Side-chain swaps in a minibinder against a Bacteroidota sorting domain

The starting design is a helical minibinder of 94 residues that lays its second and third helices across the strands and adjoining loops of its target, a secretion system C-terminal sorting domain-containing protein from Bacteroidota. All structures and binding effects described here are computed predictions, not measurements.

Target sequence: MDYKLNNYPNPFNESTVIEATIPENTSGEIIITDVTGKQVQRVVLSTSKNKVELQGNELGYGIFFYSLYINGEYIQTKKLIRIQ

Starting design: DEEEEEEEEEIIEKFEELEEKLRELKKKLKKVKSKKELEKAMEEFSEILDELEEIFEELMKNKDVKKRLKKYFVRNGRELAEILKALRKIEKEQ

In silico complex, binder last:
């Protein structure tokens, strides 16, 4: 299954849109961590809401990783960069 | 077990290679004077970020290995954050 996890723009300042393919009858979850591995945010996705806008002011500036889970199973990780 | 130990050693080697690339990039940044040099440094930085992303994916496959190697990840992440800050400063000066 190709989950097509990505975000645009990257780098971003004000906001970026995280998008993934979420299979029907599953729950999608994205965990965002900072460079130390600490969870800083959590986003929920579904088949009908497979794009979520992430507001920059909810993060600090820097480098983050976001990881997709489907029904609690780890799927994929991508980098996320916020700069001024 | 033996497979887990081999995977962990491979990941450590990747962290050590990444640390050397970060040190070299940091040295290059002190000497960046042109827009072309900045663009090359940014490309190298992006490649390093891709490598760390791959390492993070490998760590997510095994929570015990992730826990034991957290210090390598934190150390590399901090260096990346410093380099990003330096790149932003140089970019503003251009």
């Amino acid at each position: 299954m190709d989950y097509k996890l990505n975000n645009y723009p990257n780098p971003f300042n004000e906001s970026t849109v995280i998008e993934a393919t979420i299979p029907e009858n599953t729950s999608g979850e994205i965990i965002i961590t900072d460079v130390t591995g600490k969870q800083v945010q959590r986003v929920v996705l579904s088949t009908s809401k497979n794009k979520v806008e992430l507001q920059g002011n909810e993060l600090g500036y820097g480098i983050f990783f976001y990881s997709l889970y489907i029904n609690g199973e780890y799927i994929q990780t991508k980098k996320l960069i916020r700069i001024q | 077990d033996e497979e887990e130990e081999e995977e962990e050693e491979e990941i450590i080697e990747k962290f050590e290679e990444l640390e050397e690339k970060l040190r070299e990039l940091k040295k290059k940044l002190k000497k960046v004077k042109s827009k072309k040099e900045l663009e090359k440094a940014m490309e190298e930085f992006s490649e390093i970020l891709d490598e760390l992303e791959e390492i993070f994916e490998e760590l997510m496959k095994n929570k015990d290995v992730k826990k034991r190697l957290k210090k390598y990840f934190v150390r590399n992440g901090r260096e990346l954050a410093e380099i990003l800050k330096a790149l932003r400063k140089i970019e503003k000066e251009q």

On helix 2, binder L49, L52, F56 and M60 together cover target I63, F65, T77 and Y74. Binder D50 and E53 form salt bridges with target K79, and binder E57 hydrogen-bonds to the backbone of target T77. On helix 3, binder F73 and V74 meet the target loop around T36, while binder L84 and R88 lie against target I83. Every swap is in the binder, and each mutant is compared with the parent, the best design up to that point.

The first mutant, G77W, replaces a helix 3 glycine that only grazes target V35. It scores below the parent. The model cannot place this mutant on the target with confidence, possibly because the large indole ring needs room that glycine leaves free.

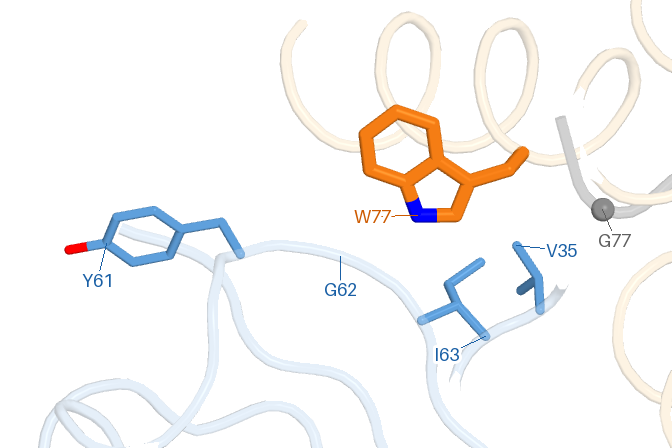
The G77W swap near target V35, Y61, G62 and I63, with the old residue in gray, the new one in orange and target residues in blue. In every panel, a dashed line is a polar contact in that particular model; the text counts only contacts that most of the models share.

M60F exchanges the helix 2 methionine that rests against target Y74. Predicted affinity is essentially unchanged, and the parent stays. Phenylalanine keeps the Y74 contact and binder K61 joins it, but binder F56 and E57 lose interactions with target T77. Gains and losses may roughly cancel.

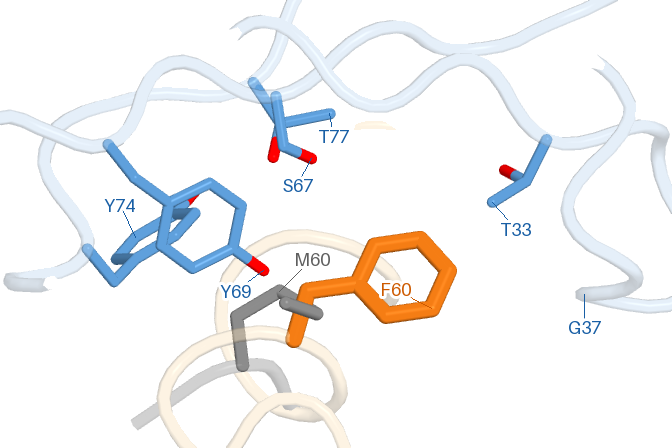
M60F, with target S67, Y69, Y74 and T77 among the residues shown.

L52A shortens a helix 2 leucine that lies against target F65. The modelled interface improves, and this mutant becomes the parent. Alanine makes only marginal contact with the ring, and no new interaction accounts for the gain. Less bulk may let the helix settle more comfortably.

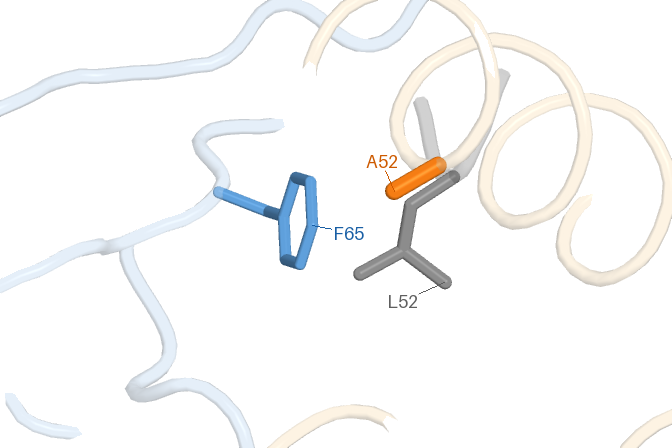
L52A beside target F65.

E53D alters a helix 2 glutamate that contacts target K78 and holds target K79 through a salt bridge and a hydrogen bond to its backbone. Predicted affinity decreases sharply. No reliable binding arrangement emerges, so retaining the negative charge is not enough. The shorter side chain may hold that charge unfavorably close to the nonpolar surface around target F65.

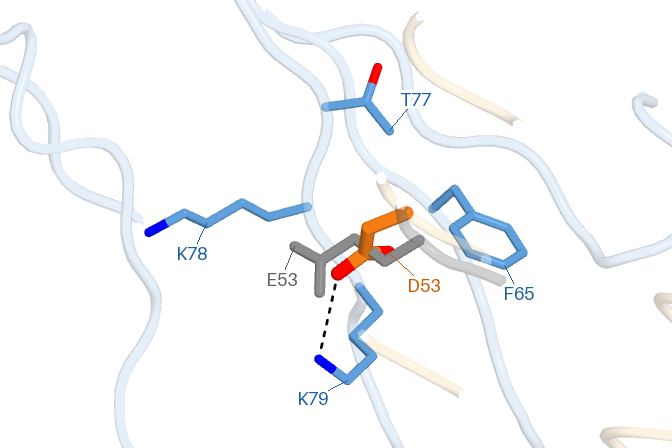
E53D with target F65, T77, K78 and K79.

In the current parent, binder E57 only brushes target Y74, Q76 and T77. Swapping it for phenylalanine, E57F, gives a mutant that is inferior by the score. The ring lies against Y74, and binder E53 gains contact with target F65, so added contact does not ensure a gain. A polar residue may be better suited to this edge of the interface.

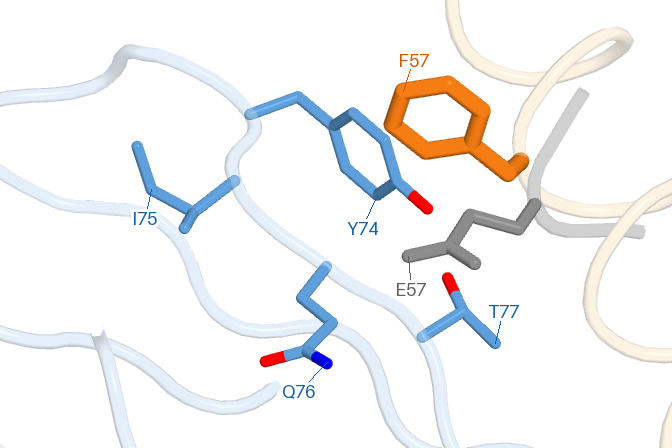
E57F alongside target Y74, I75, Q76 and T77.

M60G removes the side chain that covers target Y74. The modelled interface deteriorates. Glycine scarcely reaches the tyrosine, and binder F56 loses contact with target T77. Since phenylalanine is tolerated here, the position probably needs nonpolar bulk, although glycine may also loosen the helix.

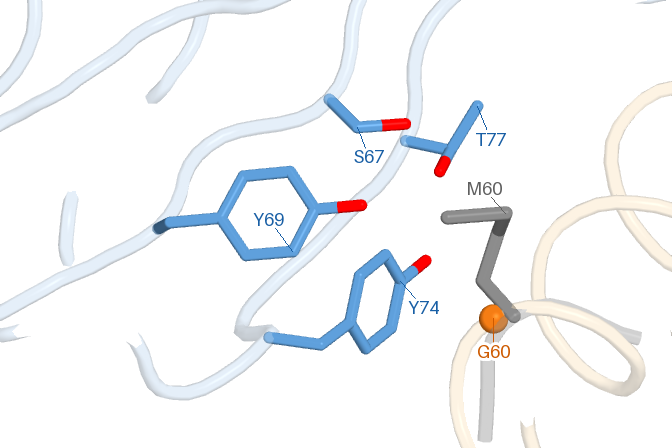
M60G near target S67, Y69, Y74 and T77.

F56I replaces the helix 2 aromatic ring that spans target F65 and T77. This mutant is superior by the score and takes over as parent, carrying L52A with it. Isoleucine keeps both contacts, while binder A52 and E53 now rest against target F65 and binder M60 reaches target Y69. The smaller side chain appears to let its neighbors approach the strands.

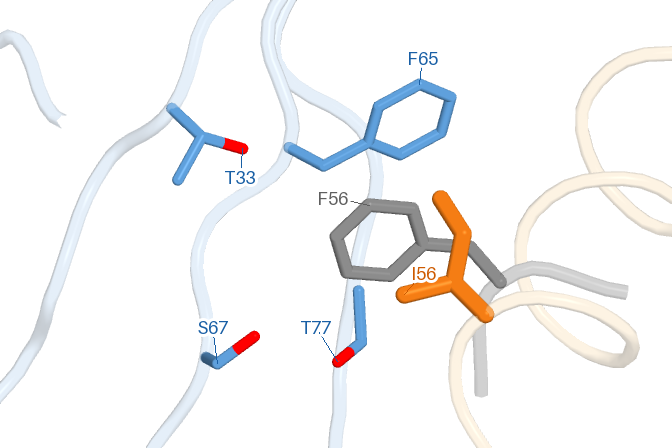
F56I with target T33, F65, S67 and T77.

G77L returns to the glycine that lightly touches target V35. The mutant scores far below the parent. Leucine does engage target V35 and F65, but binder A52, M60 and F73 lose contact with target F65, Y69 and T36, respectively. Together with the tryptophan result, this suggests that bulk here props the helices away from their preferred position.

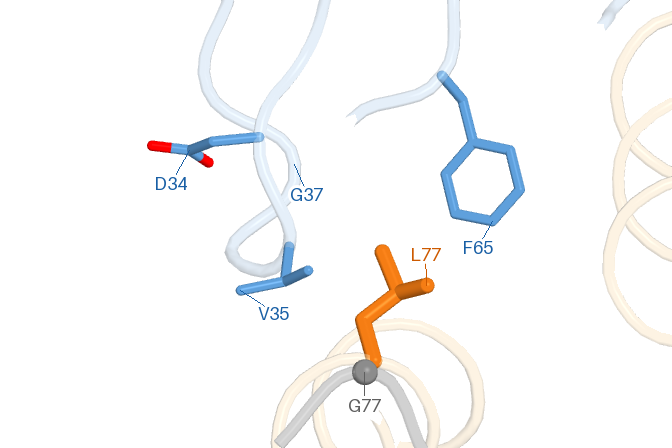
G77L near target D34, V35, G37 and F65.

R88P changes a helix 3 arginine that lies along target I83 and hydrogen-bonds to the backbone of target Q84. There is a large decrease in predicted affinity. Proline makes no persistent target contact, and binder L84 also loses I83. Lacking a backbone amide hydrogen, proline probably distorts this end of the helix.

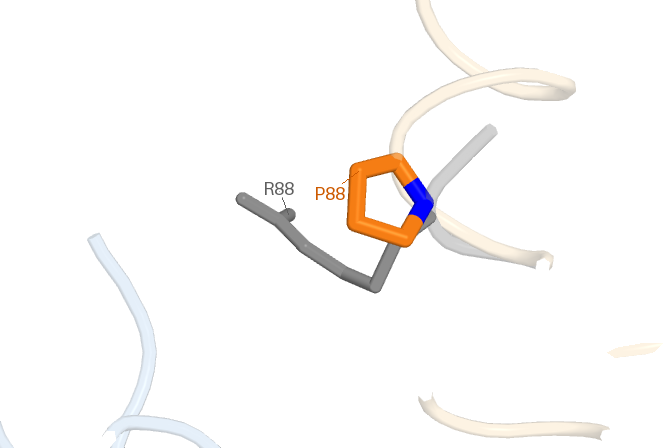
R88P, with the old binder laid onto the new pose and no target residue near enough to be drawn.

L80K puts a charge in place of a helix 3 leucine that has only slight contact with target I63 and F65. The modelled interface deteriorates badly. Lysine just grazes F65, and the small change in contacts does not explain the size of the loss. The leucine may support the binder's own helix packing or shield a nonpolar patch.

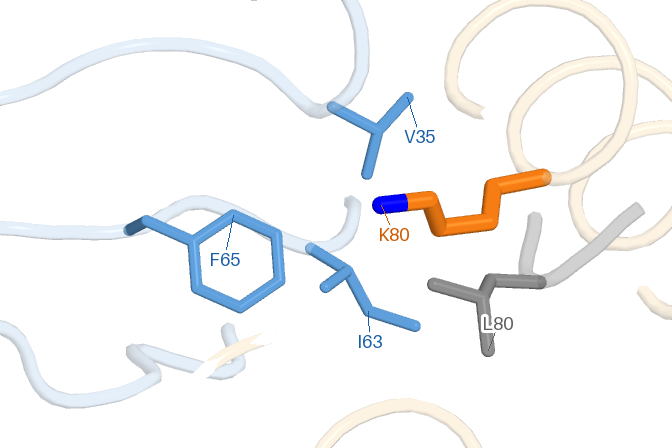
L80K facing target V35, I63 and F65.

E53M replaces the glutamate that now contacts target F65 as well as K78 and K79. By the score, the mutant is far inferior. As with aspartate, its placement on the target is uncertain, leaving no dependable contacts to interpret. A long, flexible nonpolar chain may fit this spot poorly while offering nothing in place of the polar bonds.

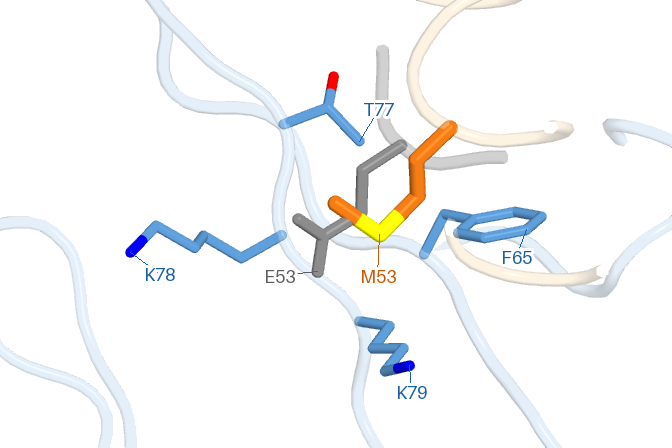
E53M with target F65, T77, K78 and K79.

L49F enlarges a helix 2 leucine that nestles against target I63, K79 and I81. Predicted affinity decreases steeply. Phenylalanine keeps these partners and adds target F65, which binder F73 also reaches. However, binder A52 and E53 lose F65, and binder F45 loses target I63. The rigid ring seems to displace neighbors from a space that leucine already fills.

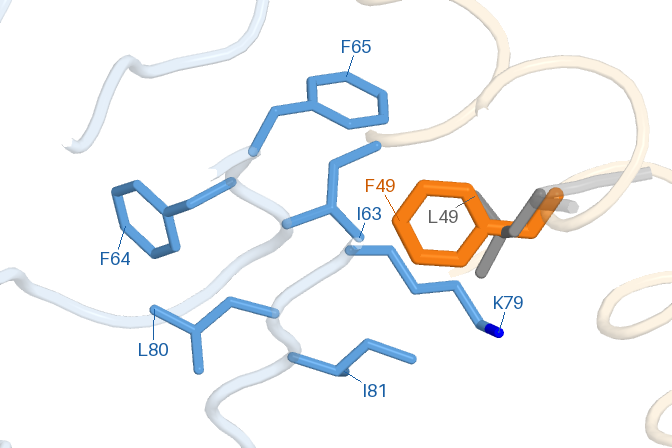
L49F, with target I63, F65, K79 and I81 among the residues shown.

L80T puts a small polar residue in place of the leucine that skims target I63 and F65. It scores well below the parent, another large loss. Threonine sits loosely by target V35 and I63, while binder M60 loses target Y69 and binder L84 loses target I83. Both swaps at this position suggest that a sizeable hydrophobic side chain helps keep the helices in place.

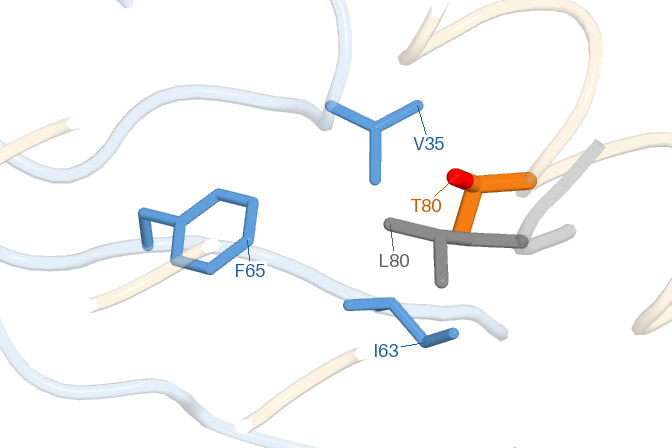
L80T facing target V35, I63 and F65.

R88Q substitutes a neutral amide for the arginine that meets target I83 and the backbone of Q84. The score is about level, and the parent is retained. Glutamine keeps the I83 contact without the hydrogen bond. That bond and the charge therefore seem dispensable, and the proline result more likely reflects a disturbed helix or the loss of I83.

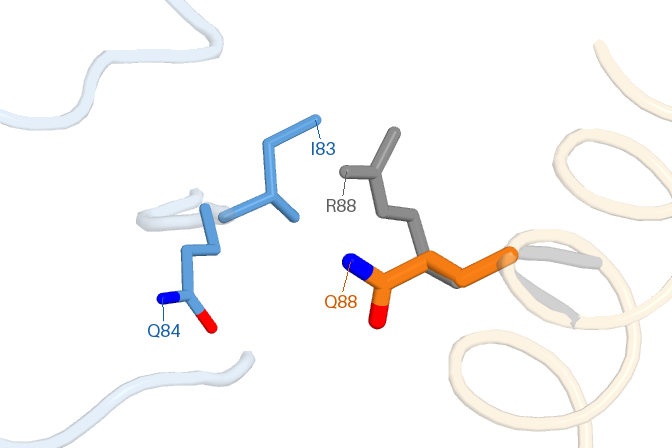
R88Q beside target I83 and Q84.

E53V puts a short, branched side chain in place of the glutamate that touches target F65 and K78 and bonds to K79. Predicted affinity increases, and the mutant becomes the parent. Valine sits against target F65 and T77. The salt bridge from this position is gone and binder A52 loses F65, but binder S46 now hydrogen-bonds to K79. Given the aspartate and methionine results, a compact nonpolar shape probably matters more than shortness or hydrophobicity alone.

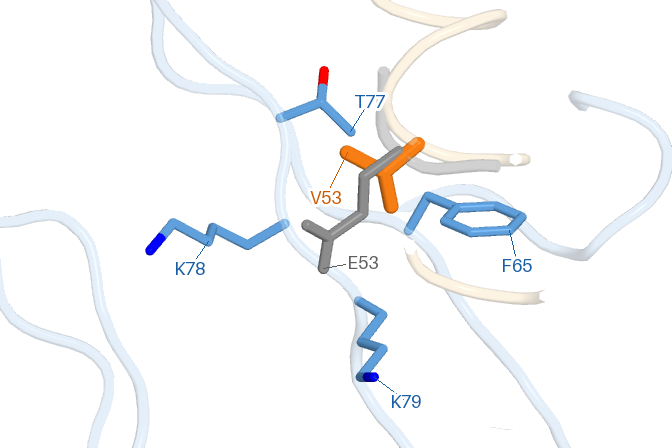
E53V with target F65, T77, K78 and K79.

A81N extends a helix 3 alanine that makes glancing contact with target V35 and I63. The modelled interface is neither better nor worse to any clear degree, so the swap is not kept. Asparagine rests against V35 and hydrogen-bonds to the I63 backbone, while binder L84 gains target I81. The cost of removing water from the amide may offset these additions.

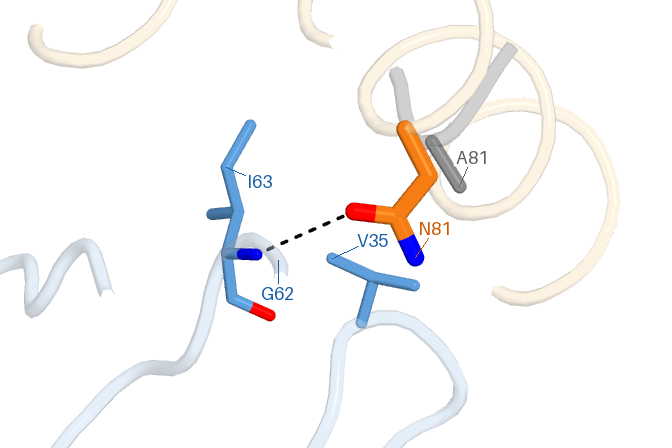
A81N near target V35, G62 and I63.

The best design overall combines L52A, F56I and E53V, all on helix 2. It scores far above the starting design, and its interface is predicted with confidence.

Final design: DEEEEEEEEEIIEKFEELEEKLRELKKKLKKVKSKKELEKAMEEFSEILDEAVEIIEELMKNKDVKKRLKKYFVRNGRELAEILKALRKIEKEQ

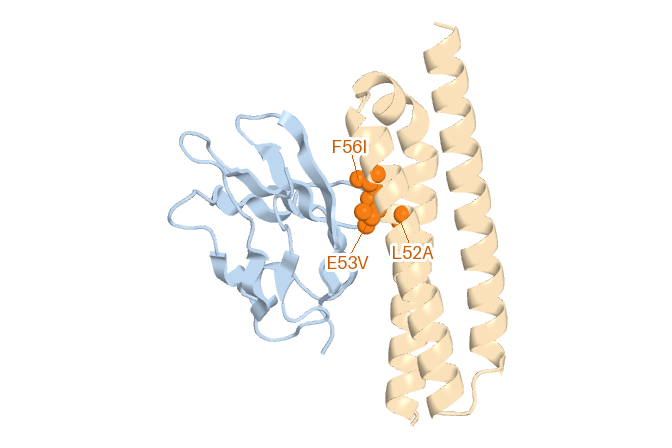
The final complex, with the target in pale blue, the binder in pale orange and the side chains that differ from the start as orange spheres.

Against this target, the predictions favor compact nonpolar side chains over the strand surface formed by target I63, F65 and T77. On the binder, that means leucine at 49, valine at 53 and isoleucine at 56, with a small alanine at 52. Binder position 60 prefers a larger hydrophobic residue beside target Y69 and Y74. Polar contacts flank this patch: binder S46 and D50 engage target K79, and binder E57 bonds to the backbone of target T77.

On helix 3, binder F73 and V74 cover the target loop at T36, and binder L84 covers target G62, I63 and I83, although these positions are untested. The predictions favor keeping glycine at 77, leucine at 80 and a helix-compatible residue such as arginine or glutamine at 88. They disfavor aromatic rings at 49, 56 and 57, aspartate or methionine at 53, glycine at 60, bulk at 77, polar residues at 80 and proline at 88. Throughout, a close fit of the whole helix appears to matter more than extra contacts from any one side chain.